Designing a minibinder against the RNA-binding protein KhpA

The chemical problem posed by this site on KhpA, an RNA-binding protein from a Deltaproteobacteria bacterium, was how to cover a largely nonpolar helical surface bordered by arginines and exposed backbone. Leucine, isoleucine and phenylalanine lay beside glycine and alanine, which offer a partner little side chain to grip.

The target sequence: MQPGNRAIDLLGFIARGLVSRPEEISIEQVEDERGRLLRLKVAPSDLGMVIGREGATATAIRAVLTAATANEINARLDIVD

The starting binder, 92 residues long: MAKRKELIRKLLREYNKVVKKFAKRMEKTAEEHFPDYRDNPEHARKIKKGIKDLEKGDKQTQRERVERNIDDGELVEKLRRRIRRFRKLLKQ

All structures were computed, and every verdict on binding came from those predictions rather than from measurement. In the starting model, the binder's first helix lay along the target's Leu10, Phe13 and Ile14. Its second ran from the target's Ala70 past Val64 to Met49 and Arg53, and its third met the target between Arg16 and Pro22. Every mutation was made in the binder, on the running best, which was initially the starting design.

In trial 1, introducing Thr29 to Ser and Arg82 to His was predicted to lower binding. Thr29 had rested against the target's Leu10, and Arg82 had hydrogen-bonded to the backbone of target Leu18. The variant could not be placed reliably on the target. Serine lacks threonine's methyl group and histidine lacks arginine's reach, so either could have mattered.

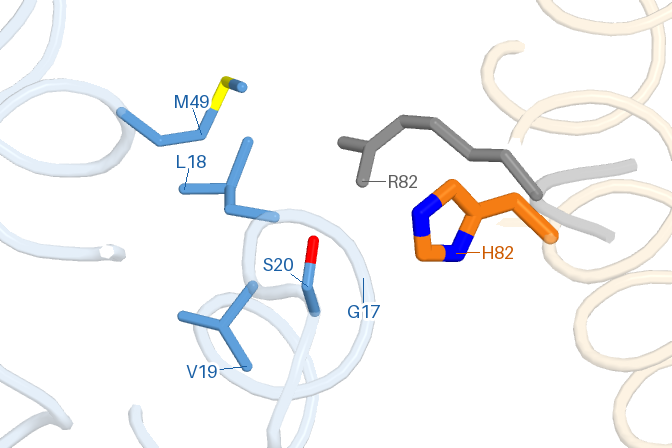
Arg82 to His, overlaid on the earlier pose near target Gly17, Leu18 and Val19, with the old side chain gray, the new one orange and target residues blue. Dashes in these pictures mark polar contacts in a single prediction; the text counts only contacts that most of the models share.

Trial 2 combined Phe22 to Gln with Glu64 to Arg, and predicted affinity was lower than that of the running best. Phe22 had covered the target's Phe13 and Gly17, while Glu64 had formed a salt bridge with target Arg53. No dependable complex emerged, plausibly because a polar amide replaced the ring and a like charge now faced the arginine.

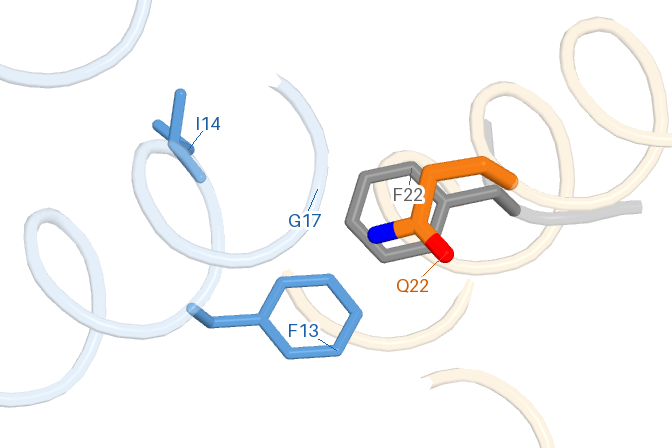
Phe22 to Gln, with target Phe13, Ile14 and Gly17.

The binder with Thr29 to Tyr, Gly50 to Ala and Ile51 to Lys, in trial 3, was a weaker predicted hit. Its position on the target was uncertain. Tyrosine may have crowded the target's Leu10, and lysine put a charge where Ile51 had met target Val64. Gly50 had only grazed the target's Ala60 and Val64.

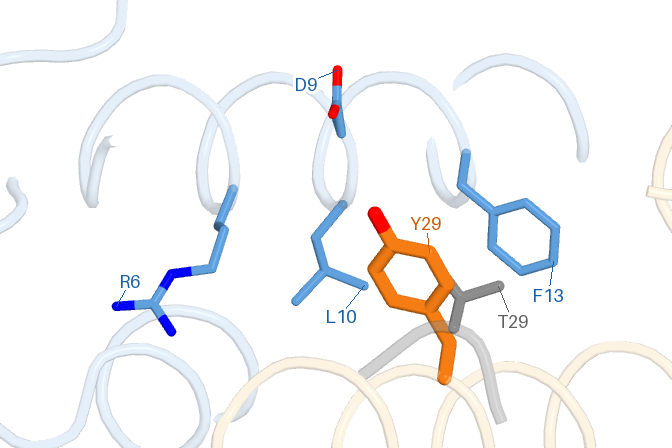
Thr29 to Tyr, with target Arg6, Asp9, Leu10 and Phe13.

The Phe34 to Glu and Leu89 to Gln variant of trial 4 bound worse in the prediction, with no trustworthy pose. From a binder loop, Phe34 had spanned the target's Arg6, Leu10, Ala68 and Thr69, and Leu89 had leaned on target Arg16. Glutamate might pair with an arginine, but probably could not replace a ring bridging two helices.

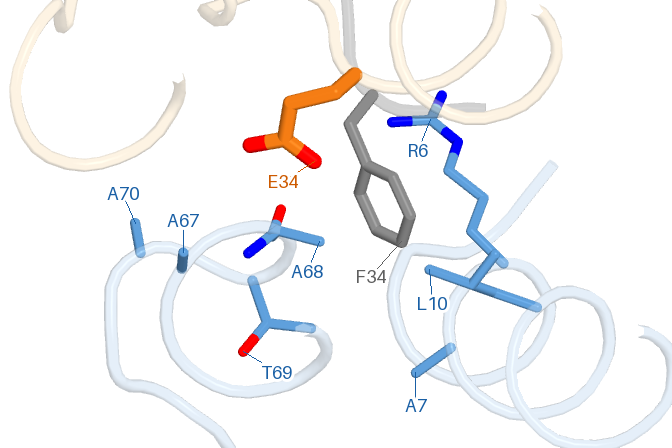
Phe34 to Glu, overlaid on the earlier pose near target Arg6, Leu10, Ala68 and Thr69.

In trial 5, introducing Phe22 to Ile and Ile47 to Lys was expected to weaken binding. The model did not settle on an arrangement. Isoleucine kept position 22 nonpolar but lacked a flat face for the target's Phe13 and Gly17. Lysine brought charge to the target's Ala67 and Ala68, whose methyl groups could not compensate for it.

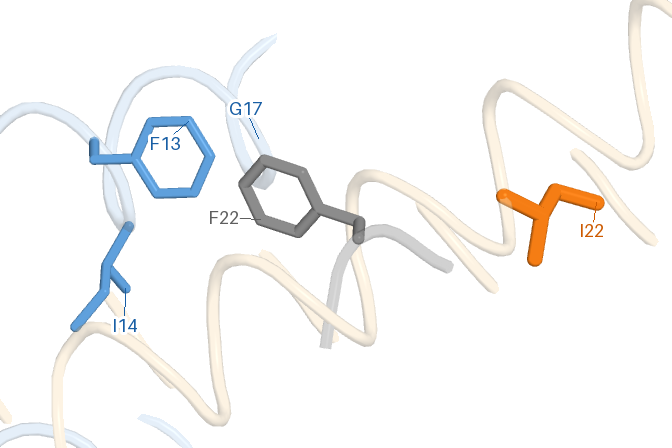
Phe22 to Ile, overlaid on the earlier pose near target Phe13, Ile14 and Gly17.

With Phe34 to Leu and Gly50 to Phe, in trial 6, computed affinity was lower, and the docking was unreliable. Both new side chains were hydrophobic, which pointed to shape as the problem. Leucine may have underfilled the space between target Leu10 and Ala68, or phenylalanine may have overfilled the gap beside target Ala60 and Val64.

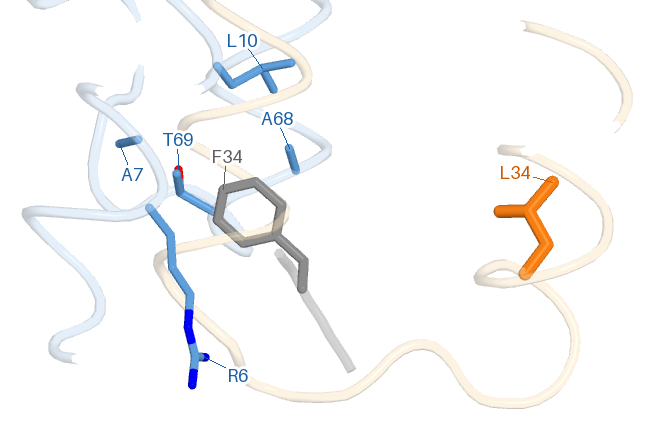
Phe34 to Leu, overlaid on the earlier pose near target Arg6, Leu10, Ala68 and Thr69.

Trial 7 paired Glu64 to Arg with Arg85 to Glu and gave a weaker predicted hit, without a credible pose. Arg85 had touched the target's Ser20 and Pro22 and hydrogen-bonded to the Ser20 backbone. Glutamate cannot donate such a bond, and the other reversal again set arginine against target Arg53. Swapping charges preserved the net charge but presumably spoiled the local pairings.

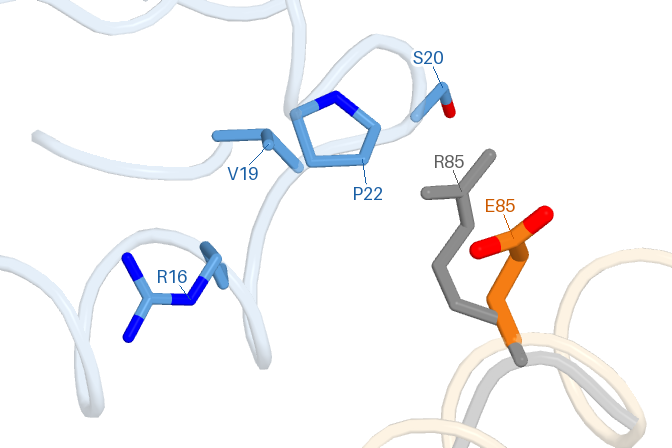
Arg85 to Glu, with target Arg16, Val19, Ser20 and Pro22.

The Met26 to Ile and Ala30 to Ser variant of trial 8 was predicted to bind far better. Ile26 kept methionine's contacts with the target's Phe13 and Ile14, and Ser30, like alanine, only brushed target Leu10. Elsewhere, binder Phe22 gained target Ile14 and binder Leu89 gained target Phe13, while binder Phe34 lost target Leu10 and binder Leu54 lost target Ile14 and Ile61. The stiffer isoleucine may have seated the first helix better, but the contacts did not explain so large a gain. Both mutations were carried forward.

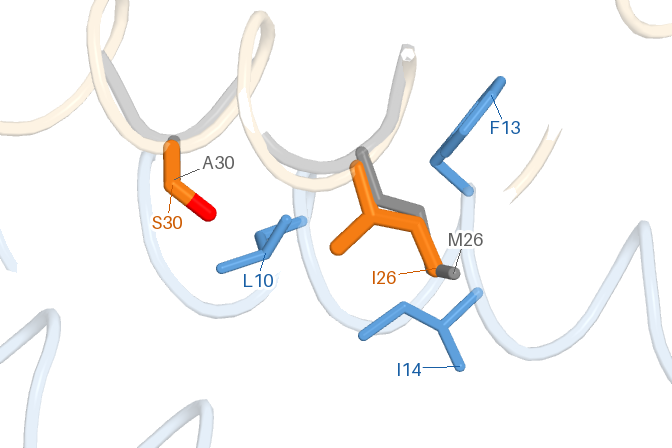
Met26 to Ile and Ala30 to Ser, with target Leu10, Phe13 and Ile14.

In trial 9, introducing Lys46 to Tyr and Ile47 to Glu was predicted to lower binding sharply, and the pose became uncertain. Lys46 had scarcely reached the target's Ala67, whereas Ile47 had covered both Ala67 and Ala68. Together with trial 5, this suggested that the alanine patch disfavored either charge, although neither trial changed position 47 alone.

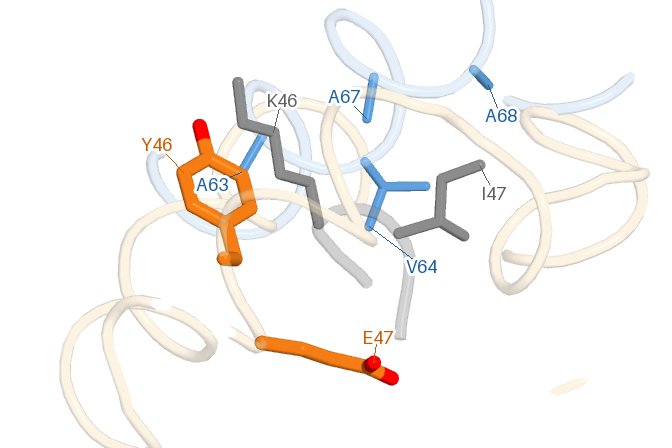
Ile47 to Glu and Lys46 to Tyr, overlaid on the earlier pose near target Val64, Ala67 and Ala68.

For Arg25 to Ile with His33 to Asp, in trial 10, modelled affinity was far lower. Arg25 had lain against the target's Phe13. His33 had contacted target Arg6 and Asp9, with a backbone hydrogen bond to the former and another hydrogen bond to the latter. No reliable complex formed, perhaps because Asp33 repelled target Asp9 or because isoleucine lacked arginine's reach.

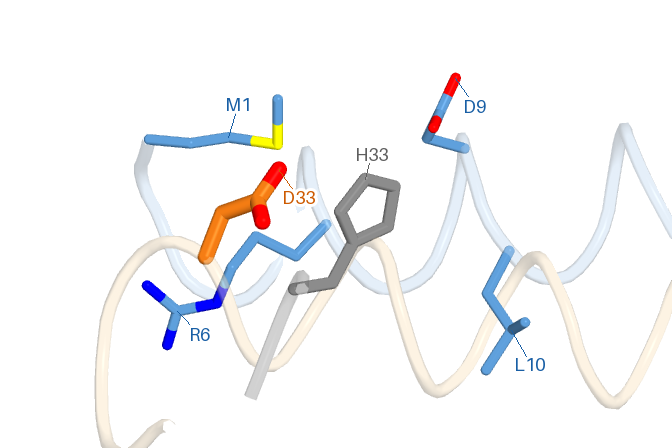
His33 to Asp, overlaid on the earlier pose near target Arg6, Asp9 and Leu10.

The binder with Arg65 to Tyr, Arg82 to Ile and Phe86 to Lys, in trial 11, was a weaker predicted hit. Tyr65 gave up the contact with target Met49, and Ile82 lost the hydrogen bond to the target's Leu18 backbone. Neither found a lasting partner. Lys86 hydrogen-bonded to the backbone of target Gly17, which phenylalanine had covered. That bond, and regained contacts with target Leu10 and Ile14, apparently did not offset the losses, which included binder His33's bond to target Asp9.

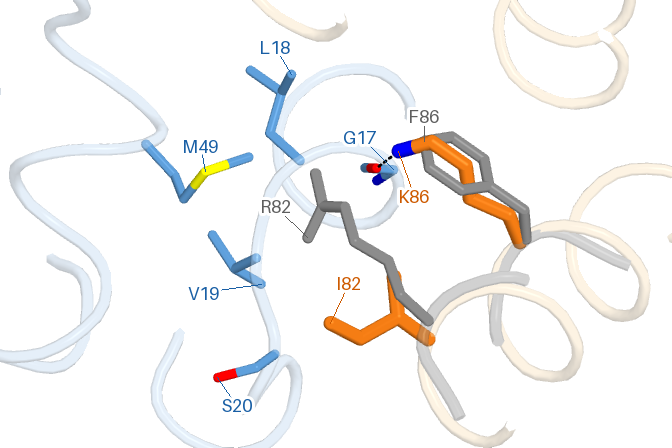
Arg82 to Ile and Phe86 to Lys, with target Gly17, Leu18, Val19 and Met49.

The Arg82 to Lys and Leu89 to Gln variant of trial 12 bound far worse in the prediction. Yet Lys82 kept the bond to the target's Leu18 backbone and also touched Leu18 and Val19. Gln89 retained leucine's contacts with target Phe13 and Arg16 and added bonds to the backbone of Phe13 and Gly17. Binder His33 lost its bond to target Asp9, but the contacts did not account for the drop. One possibility was that the new bonds failed to repay the cost of taking polar groups out of water.

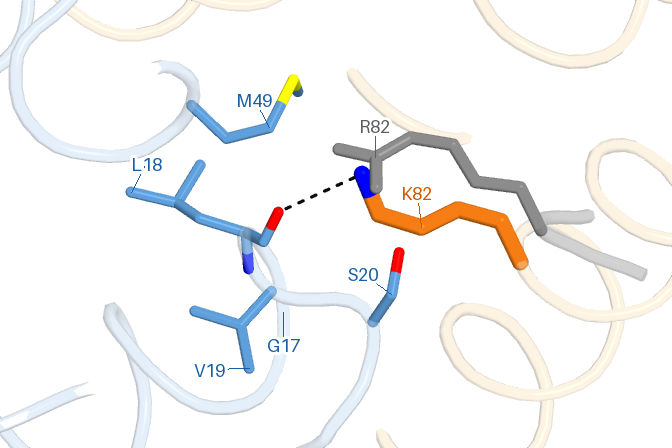
Arg82 to Lys, with target Gly17, Leu18, Val19 and Ser20.

In trial 13, introducing Arg25 to Glu, Leu54 to Tyr and Arg65 to Gln was expected to reduce binding greatly. The original residues had met the target's Phe13, Ala60 and Met49, respectively, and the variant had no secure placement. Tyrosine may have been too bulky beside that alanine, while both arginine replacements shortened side chains that had lain along nonpolar partners.

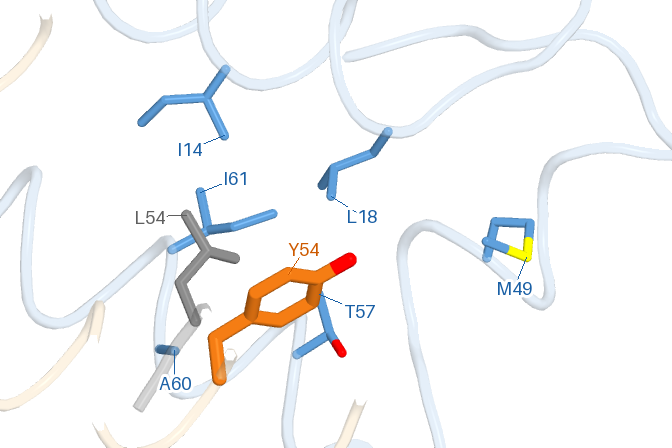
Leu54 to Tyr, overlaid on the earlier pose near target Ile14, Leu18, Ala60 and Ile61.

Trial 14 combined Arg25 to Gln with Leu54 to Lys, and predicted affinity was far lower. The binder's orientation was again unresolved. Lysine probably brought an unpaired charge into the nonpolar area around target Ala60. Glutamine, like the other replacements for Arg25, lacked the flat cationic group that can favor an aromatic ring such as target Phe13.

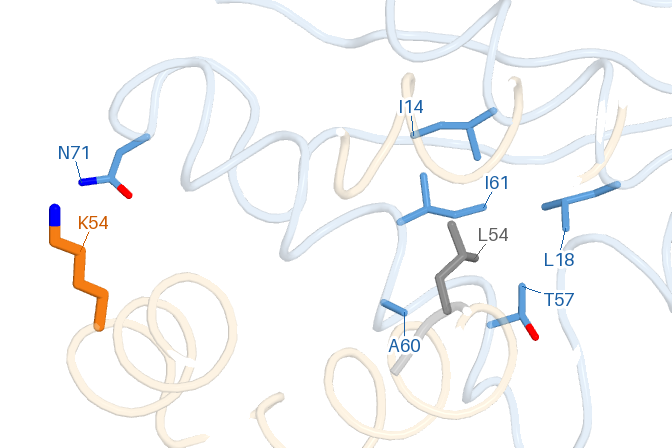
Leu54 to Lys, overlaid on the earlier pose near target Ile14, Leu18, Ala60 and Ile61.

The binder with Phe22 to Gln and Leu89 to Ile, in trial 15, was a much weaker predicted hit and could not be docked with confidence. Phe22 had been covering target Phe13, Ile14 and Gly17, with Leu89 against target Phe13 and Arg16. Losing the ring seemed the larger disturbance, though both mutations altered the packing around the same target phenylalanine.

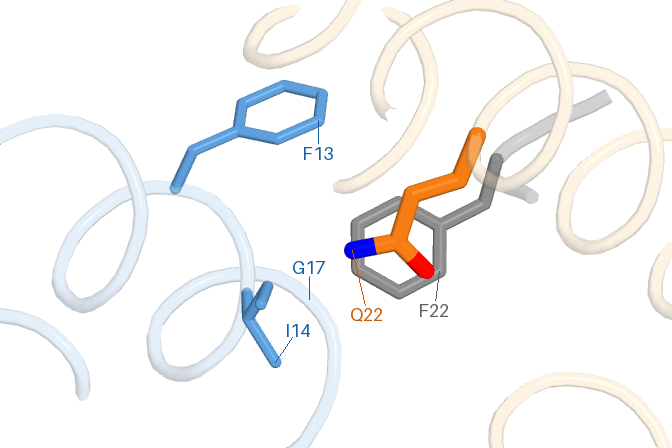
Phe22 to Gln, with target Phe13, Ile14 and Gly17.

The Thr29 to Val and Ile47 to Val variant of trial 16 was predicted to bind better. Val29 kept the contact with target Leu10 and added Phe13, while the smaller Val47 still covered target Ala67 and Ala68. Binder Phe34 regained target Leu10 and binder Tyr37 reached target Ala68, although His33 lost its bond to target Asp9. Exchanging threonine's hydroxyl for a methyl plausibly suited this nonpolar surface without the bulk of tyrosine. Both mutations were kept, their separate contributions unknown.

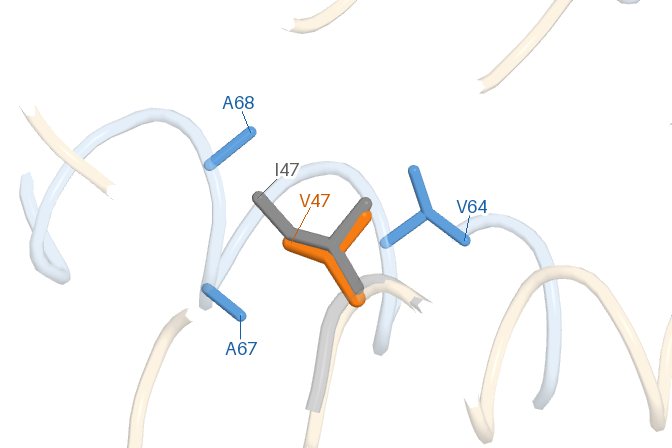
Ile47 to Val, with target Val64, Ala67 and Ala68.

In trial 17, introducing Phe22 to Leu and Leu54 to Ile was predicted to lower binding substantially. Leu22 held target Phe13 and Gly17 but lost Ile14. Position 54, by then touching only target Ile61, spread to Ile14, Leu18 and Ala60 as well. Binder Arg65 gained a bond to the backbone of target Ser45, and binder Val29 lost target Leu10. The added contacts seemingly could not make up for the missing ring.

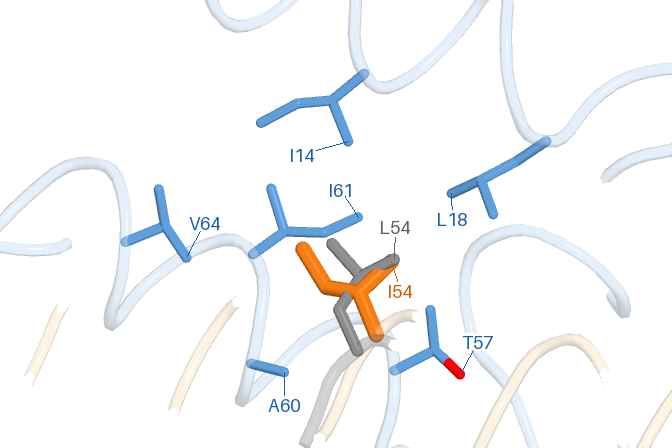
Leu54 to Ile, with target Ile14, Leu18, Ala60 and Ile61.

With His33 to Leu, His43 to Leu and Leu54 to Ile, in trial 18, computed affinity was higher. Leu33 kept the backbone hydrogen bond to target Arg6 and the contacts with Arg6 and Asp9, and added target Leu10, which binder Val29 relinquished. Leu43 extended from target Ala70 to Ala67, and Ile54 met target Ile14 and Ala60 alongside Ile61. The leucines probably matched these nonpolar patches better than histidine had. All three mutations were kept. Because Ile54 appeared here too, Phe22 to Leu became the likelier cause of the loss in trial 17.

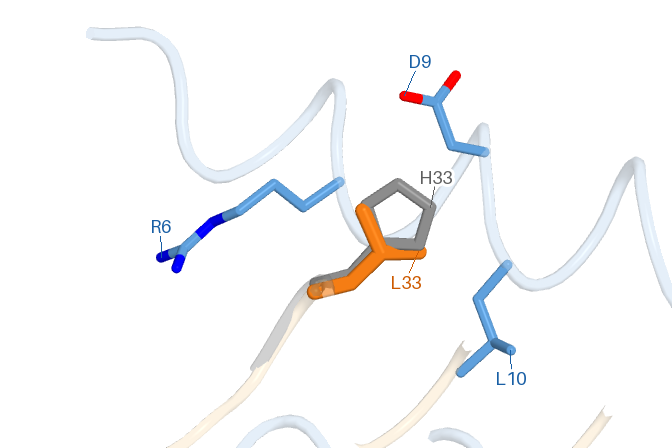
His33 to Leu, with target Arg6, Asp9 and Leu10.

That design was the best overall, with a confidently modelled interface and far better predicted binding than the start. It carried Ile26, Val29, Ser30, Leu33, Leu43, Val47 and Ile54.

Its sequence: MAKRKELIRKLLREYNKVVKKFAKRIEKVSEELFPDYRDNPELARKVKKGIKDIEKGDKQTQRERVERNIDDGELVEKLRRRIRRFRKLLKQ

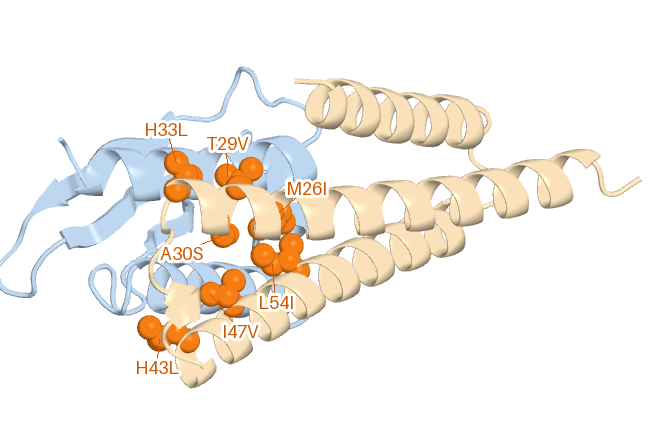
The whole final complex, with the target pale blue, the binder pale orange and side chains that differ from the start as orange spheres.

The predictions favored a nonpolar interface built around two binder rings: Phe22 over target Phe13, Ile14 and Gly17, and Phe34 between target Leu10 and Ala68. Around them, they favored modest aliphatic side chains, with binder Ile26, Val29 and Leu33 along the target's Leu10 to Ile14 stretch, and binder Leu43, Val47, Ile51 and Ile54 across its Ile61 to Ala70 stretch. Binder Phe86 and Leu89 covered the area around target Arg16 and Gly17.

At the margins, the predictions favored keeping binder Glu64 opposite target Arg53, Arg25 and Arg65 against target Phe13 and Met49, and Arg82 and Arg85 beside the target backbone from Leu18 to Ser20. They disfavored replacing either central ring, putting charge at binder positions 47, 51 or 54, adding aromatic bulk at 29, 50 or 54, and trading nonpolar side chains for extra hydrogen bonds. Since every trial changed more than one residue, each preference remained an inference from mutations made together.